Substitutions in a minibinder modelled against a Nocardia MarR family regulator

Target, a MarR family winged helix-turn-helix transcriptional regulator: MSTTGDHTHIGLNEHPTFLLAQLGVHTTEQFAARLGPLGIQPRHVAVLSTLLDRDGLSQQQLCESLHIHRNVMVGMVDDLERRGLVERKKHPVQRRAHALHVLPAGQQLLREAERILDTYEAELLDAFETEERRSLLDLLQRLGVRSGVRAASNPDRGACAAGDPAHD

Starting binder, 85 residues: GSEEIAEEIKREISENVENYNFDDVSEAKFNHLKIYVRFMKPHLSDEDKQRIIDTLDKYIAELEKEGKYGELIDFLKDLKEILLS

Predicted complex (target, then binder):
Amino acid sequence: MSTTGDHTHIGLNEHPTFLLAQLGVHTTEQFAARLGPLGIQPRHVAVLSTLLDRDGLSQQQLCESLHIHRNVMVGMVDDLERRGLVERKKHPVQRRAHALHVLPAGQQLLREAERILDTYEAELLDAFETEERRSLLDLLQRLGVRSGVRAASNPDRGACAAGDPAHD
Amino acid sequence: GSEEIAEEIKREISENVENYNFDDVSEAKFNHLKIYVRFMKPHLSDEDKQRIIDTLDKYIAELEKEGKYGELIDFLKDLKEILLS
């Protein structure tokens, strides 16, 4: 993997923010490629996961929660509904809004996507010891909270990393 | 130097615009490019910053004619703001 030009003299690889951006591209590419056989993108996984956690959100609430442009969200929700993965129902309080619900097929697809992500993550982190992985997770979570980072392009690692060694 | 950095940034802009697929990978690549430009800005001459801005303005104008590239146009405007700030 090549570096870009003569930028090494300014120490880009010594800046966590630059490294996070590079790794963000790499992990997004790997995630998207591995989800290809399921016919969904990482942002579809984010939508399904968010609705499973917060059933009945409107499209507007999803856009706000995931920081996804409305035009993109409309297309994604239409596609998920067409595929029988989510359904729209009349909102119980807001008469002009629809509440979105994940259907059983959508839950199954999300479980398959999460297994794929868990496998990729295990491969990515293979060289690190358990304590290093825990430290990395802690640092990233703390950065995410301080920065207001959404899970729109990063699947919920807590759910994906449910391979908790506490099971004896 | 400055000129070489500017040419690399212009090449990255062109590649990301030409390959934009309205997907997570395209977004991640543009976000990386924004961070890269932020780091490289102090190493660019005013002349080379303007050359990059001219490239951004050309793409923005072309894309605005088509009406469906709002997300990409927003990204290009973000890059321009970084260079002007």

The binder's second helix lay along a largely nonpolar target surface formed by Ile10, Leu12, Phe18, Ala21, Val25 and Thr28. At one end, binder Asp24 and Glu27 formed salt bridges with target Arg43, and binder Lys29 paired with target Glu29. Every structure and binding outcome reported here was computed, not measured. Each variant was compared with the baseline, the best design up to that point.

The first variant, F22E + M40L, changed a loop phenylalanine that grazed target Gln41 and Arg43 and a methionine that lay against target Ile10 and Leu12. It was strongly disfavored by the calculation. No reliable binding mode emerged, and the effects of the two substitutions could not be separated.

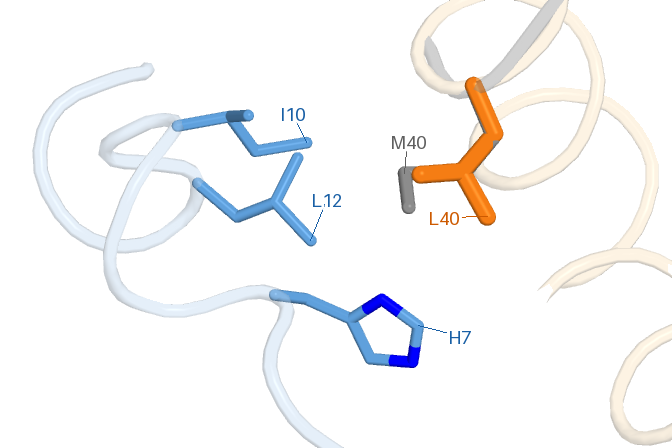
M40L overlaid on the baseline pose near target His7, Ile10 and Leu12, with the old side chain gray, the new one orange and target residues blue. These views use one predicted model apiece and draw its polar contacts as dashes; the description keeps to bonds found in a majority of the models.

F22E was then made alone, removing the same lightly engaged ring. It was predicted to diminish binding sharply, again leaving the binder without a dependable placement. Such slight contacts hardly explained the loss, although the ring may have supported the binder's own loop.

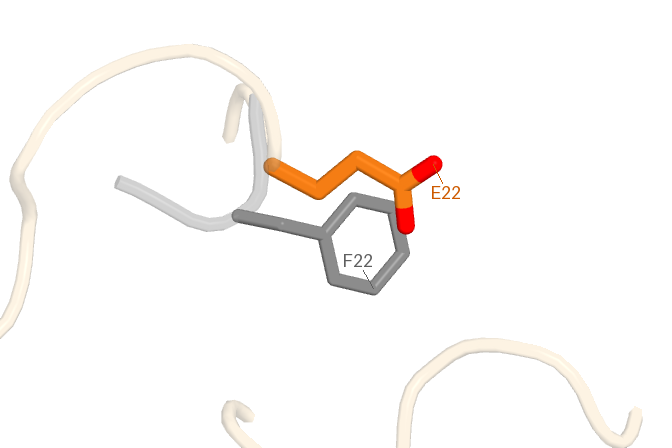
F22E, with no target residue near enough to be drawn.

In A28Y + E71F, aromatic rings replaced an alanine resting on target Val25 and Thr28 and a fourth-helix glutamate touching target His69. The variant underperformed badly in silico, and its position on the target was uncertain. Tyrosine may have been too bulky for the alanine's space, though E71F could also have contributed.

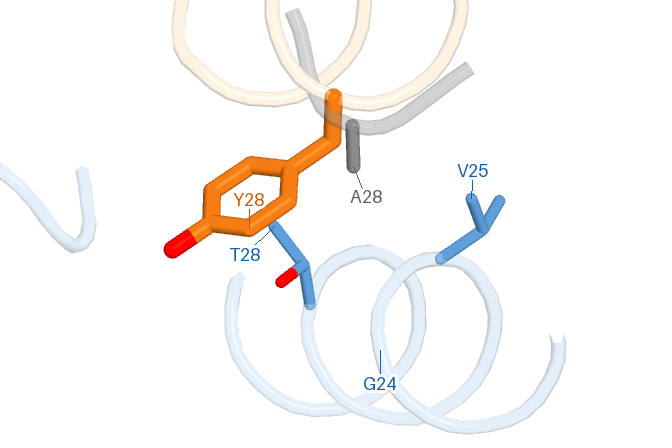
A28Y beside target Gly24, Val25 and Thr28.

I35V + F39I shrank two hydrophobic residues. Binder Ile35 had contacted target Phe18 and Ala21, and binder Phe39 had contacted target Leu12, His15 and Phe18. The calculation favored the pair, which became the baseline. Both new residues kept those partners, and binder Val35 also reached target Thr17. Smaller branched side chains may have seated the helix better, but neither substitution could be credited individually.

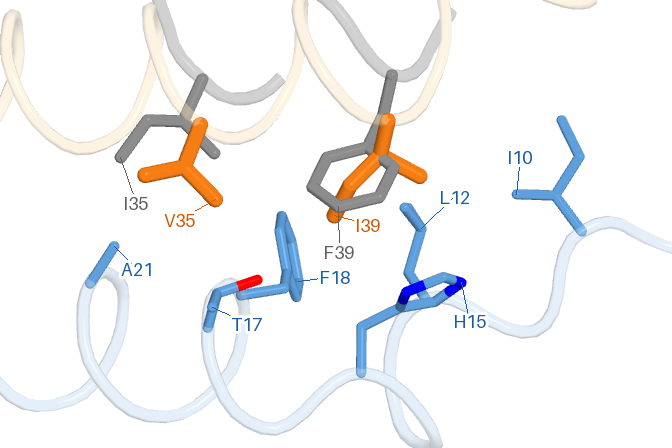
I35V + F39I among target Leu12, His15, Thr17, Phe18 and Ala21.

Y36L + E71L altered a tyrosine lying on target Leu12 and Phe18 and the glutamate beside target His69, which now also formed a salt bridge with target Arg43. This variant underperformed in silico. Binder Leu36 retained only target Leu12, and binder Leu71 only target His69. The binder shifted, and its Asp74 lost a hydrogen bond to target His69. Weaker polar anchoring or reduced packing on target Phe18 could have been responsible.

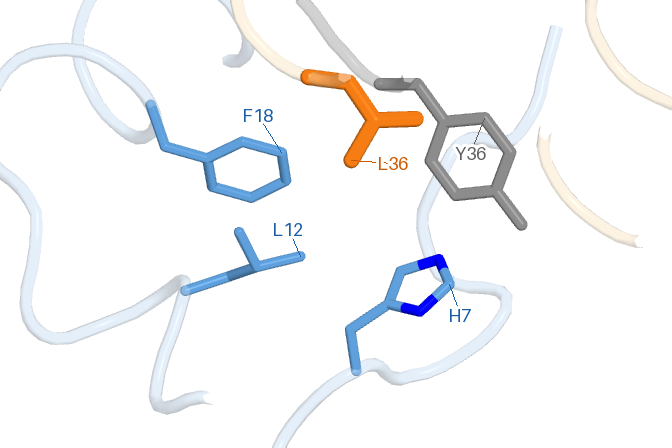
Y36L near target His7, Leu12 and Phe18.

D24H + D74N removed two negative charges. Binder Asp24 had packed against target Pro42 and Arg43, engaging the arginine through both a salt bridge and a hydrogen bond to its backbone. Binder Asp74 had hydrogen-bonded to target His69. The calculation heavily disfavored the variant and gave no trustworthy complex. Loss of the anchor at position 24 was a plausible cause, but was not tested alone.

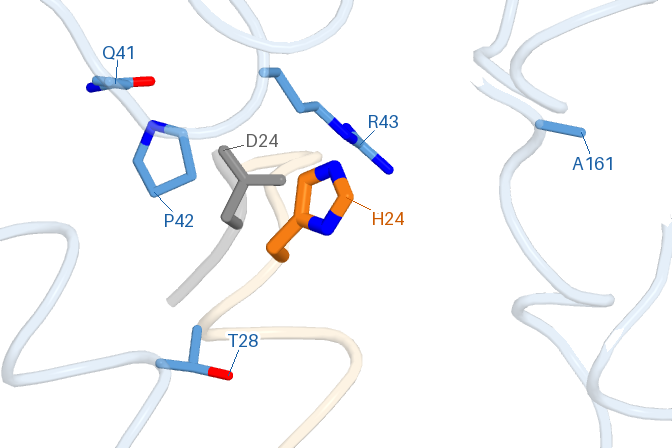
D24H near target Gln41, Pro42 and Arg43.

E27R reversed the charge of another salt-bridge partner of target Arg43. It was predicted to diminish binding. The new arginine still touched target Arg43, but two positive charges now sat close together, probably turning attraction into repulsion. Farther along the helix, binder Met40 lost contact with target Leu12.

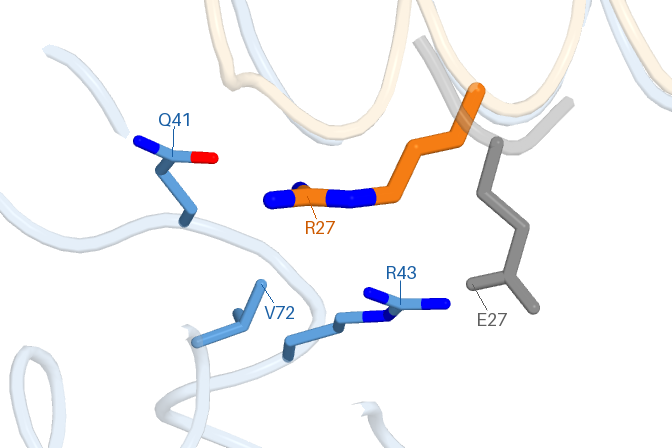
E27R with target Gln41, Arg43 and Val72.

I39T placed a smaller, more polar residue where isoleucine had met target Leu12, His15 and Phe18. The calculation disfavored it. Threonine reached only target Leu12, suggesting that this position needed enough nonpolar bulk to span the patch.

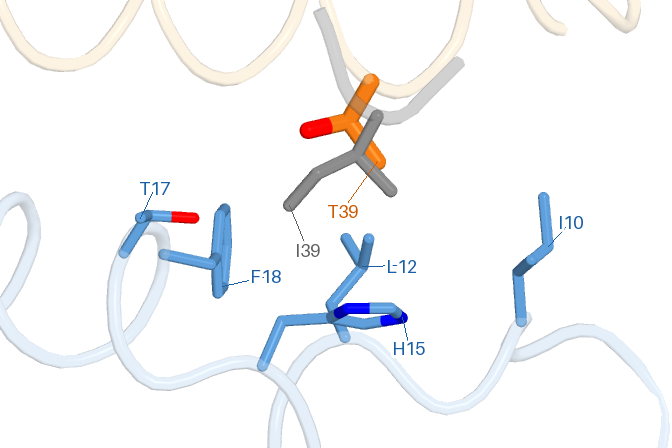
I39T facing target Leu12, His15 and Phe18.

E27F + A28T replaced the glutamate paired with target Arg43 and the alanine against target Val25 and Thr28. A steep drop in binding was predicted, with no convincing docked arrangement. Phenylalanine could not supply the salt bridge, and branched threonine may have crowded the neighboring contact.

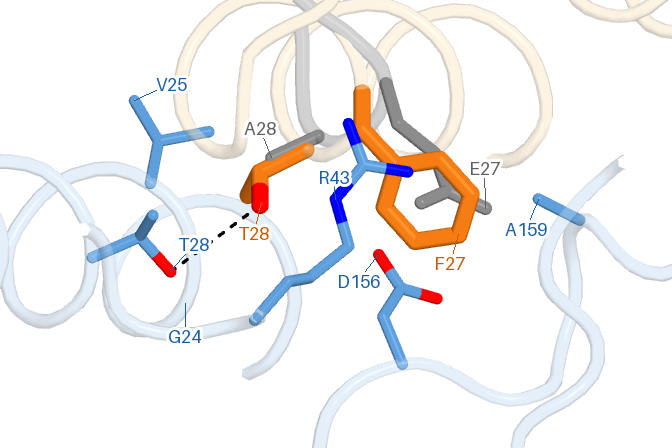
E27F + A28T near target Gly24, Val25, Thr28 and Arg43.

H32Q exchanged a histidine in the middle of the interface, where it had touched target Phe18, Ala21, Gln22 and Val25. It outperformed the baseline in silico and was carried forward. Glutamine contacted only target Ala21 and Val25, so added contacts did not explain the gain. A flexible chain may have fitted more easily than the rigid ring.

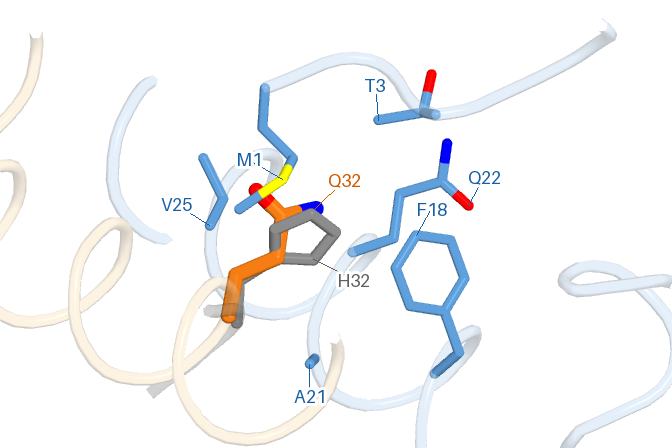
H32Q with target Phe18, Ala21, Gln22 and Val25.

A28S + Q32G changed two residues that shared target Val25, the alanine also meeting target Thr28 and the glutamine target Ala21. This combination was strongly disfavored by the calculation, which could not place the binder reliably. Serine brought a hydroxyl to a largely nonpolar contact, while glycine removed a side chain and may have destabilized the helix.

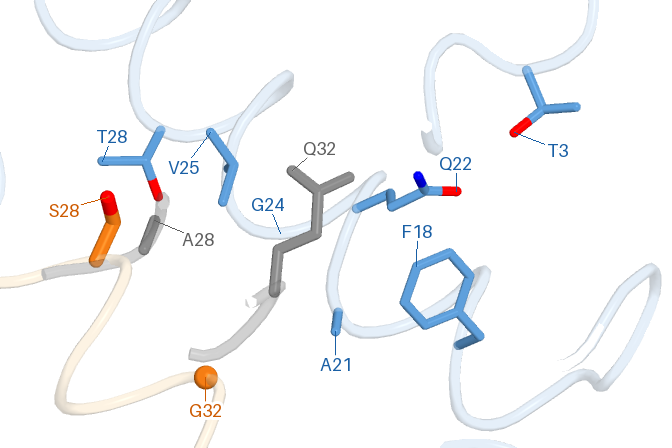
A28S + Q32G opposite target Ala21, Val25 and Thr28.

F22Q + L33W involved the loop phenylalanine, whose backbone now hydrogen-bonded to target Arg43, and a leucine with no persistent target contact. The variant underperformed by a wide margin in silico and had no well-defined binding mode. Glutamine could in principle make the same backbone bond, so either substitution may instead have disturbed the binder's own structure.

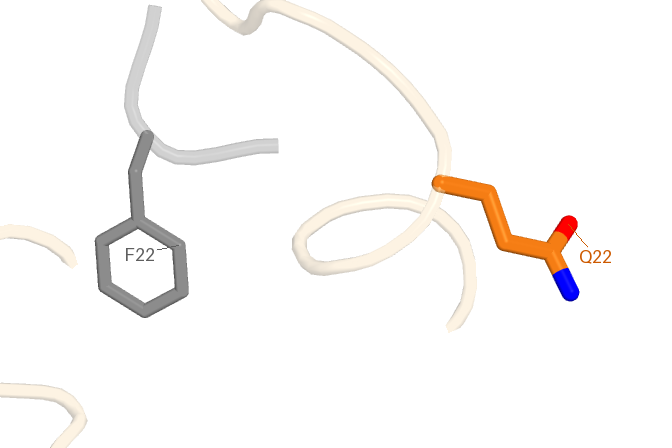
F22Q overlaid on the baseline pose, with no target residue within drawing range.

Y36V + M40T shortened two residues that both touched target Leu12. The tyrosine had also lain on target Phe18, and the methionine on target Ile10. The pair was predicted to boost binding and became the baseline. Both gave up target Leu12 but kept their other partners, while binder Ile5 gained contact with target Ile10 and binder Gln32 with target Phe18. Together, the shorter side chains may have let the binder settle closer. Unlike the earlier leucine at position 36, valine preserved packing on target Phe18.

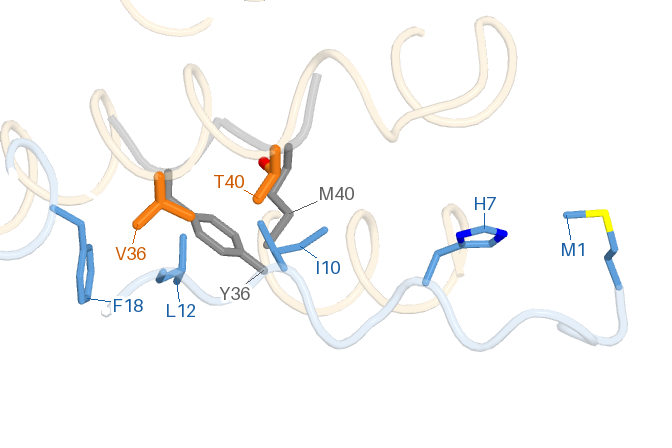
Y36V + M40T near target Ile10, Leu12 and Phe18.

A28D + V35K introduced charges in place of the alanine on target Val25 and Thr28 and the valine on target Thr17, Phe18 and Ala21. It was predicted to diminish binding severely, and no credible complex was obtained. Burying either charge against these uncharged surfaces was probably costly.

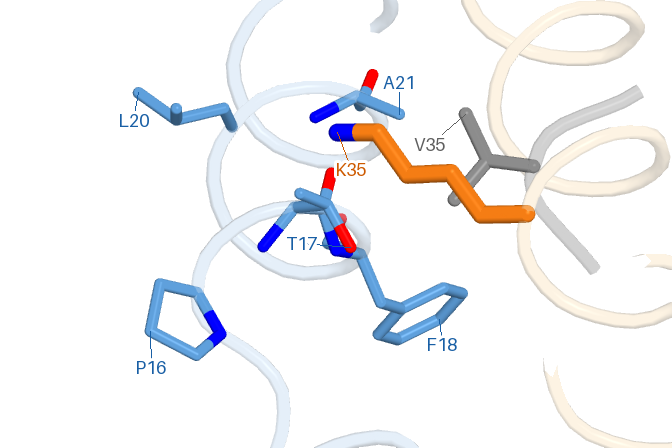
V35K overlaid on the baseline pose beside target Thr17, Phe18 and Ala21.

G1S changed the binder's N-terminal residue, which had no lasting contact with the target. Predicted binding was essentially unchanged, and the baseline was kept. Serine likewise formed no stable contact, consistent with a position outside the interface.

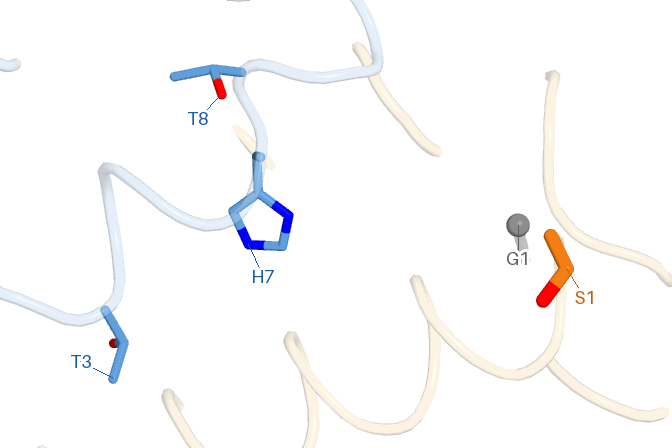
G1S with target Thr3, His7 and Thr8.

D24E + I39H lengthened the acid at target Pro42 and Arg43 and replaced the isoleucine on target Leu12, His15 and Phe18. The calculation disfavored it markedly. Glutamate preserved all of the aspartate's interactions. Histidine gained a hydrogen bond to target Thr17 but lost target Phe18, as did binder Gln32, while binder Val36 picked up target Leu12. Poorer packing on target Phe18 was the likelier cause, echoing I39T, although a cost from D24E could not be excluded.

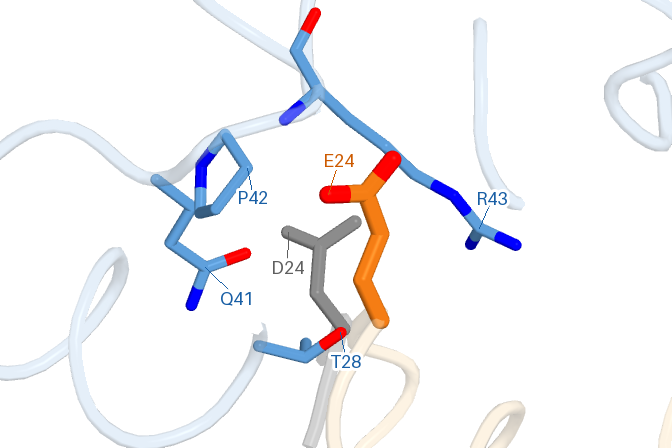
D24E near target Gln41, Pro42 and Arg43.

Y20H + Q32K altered a loop tyrosine that had no consistent target contact and the glutamine on target Phe18, Ala21 and Val25. It performed about as well as the baseline in silico and was not adopted. Binder His20 stayed clear of the target, while binder Lys32 kept the glutamine's partners and added target Gln22. Lysine's long, flexible chain apparently packed much as glutamine had.

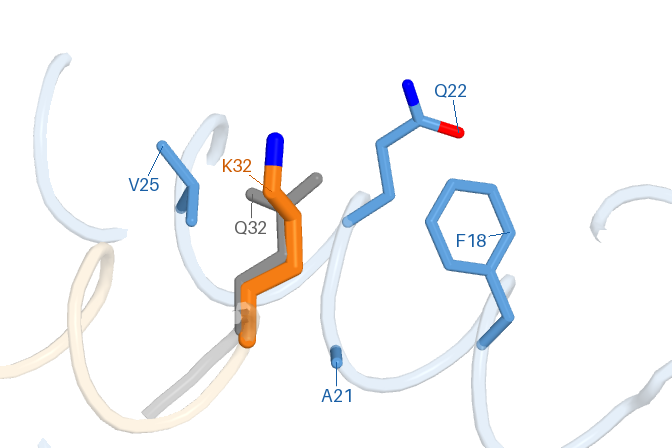
Q32K with target Phe18, Ala21, Gln22 and Val25.

The best design overall carried H32Q + I35V + Y36V + F39I + M40T. It far outperformed the starting binder in silico, and its interface was predicted with confidence.

Final sequence: GSEEIAEEIKREISENVENYNFDDVSEAKFNQLKVVVRITKPHLSDEDKQRIIDTLDKYIAELEKEGKYGELIDFLKDLKEILLS

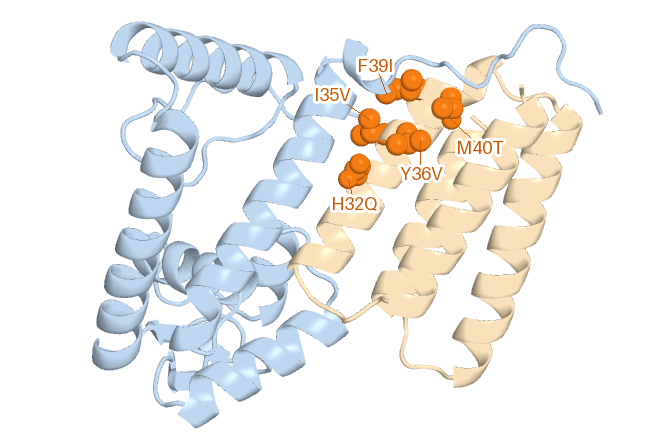
The final complex, with the target pale blue, the binder pale orange and side chains differing from the start shown as orange spheres.

Overall, the predictions favored a helix with compact side chains along the target's nonpolar surface and acids around target Arg43. On the binder, this meant valine at 35 and 36 and isoleucine at 39, all packing on target Phe18, with threonine at 40 against target Ile10. Position 32 suited a long, flexible residue such as glutamine or lysine. Binder Asp24, Glu27 and Glu71 supplied the negative charge. Binder Val25 on target Thr28 and binder Lys29 opposite target Glu29 persisted but were never varied.

The calculations argued against a positive charge at binder position 27, polar residues at 39 and replacement of binder Phe22. Variants that replaced binder Ala28, removed the acid at 24 or 71, or placed glycine at 32 or lysine at 35 were also disfavored, although each carried a second substitution that may have shared the responsibility.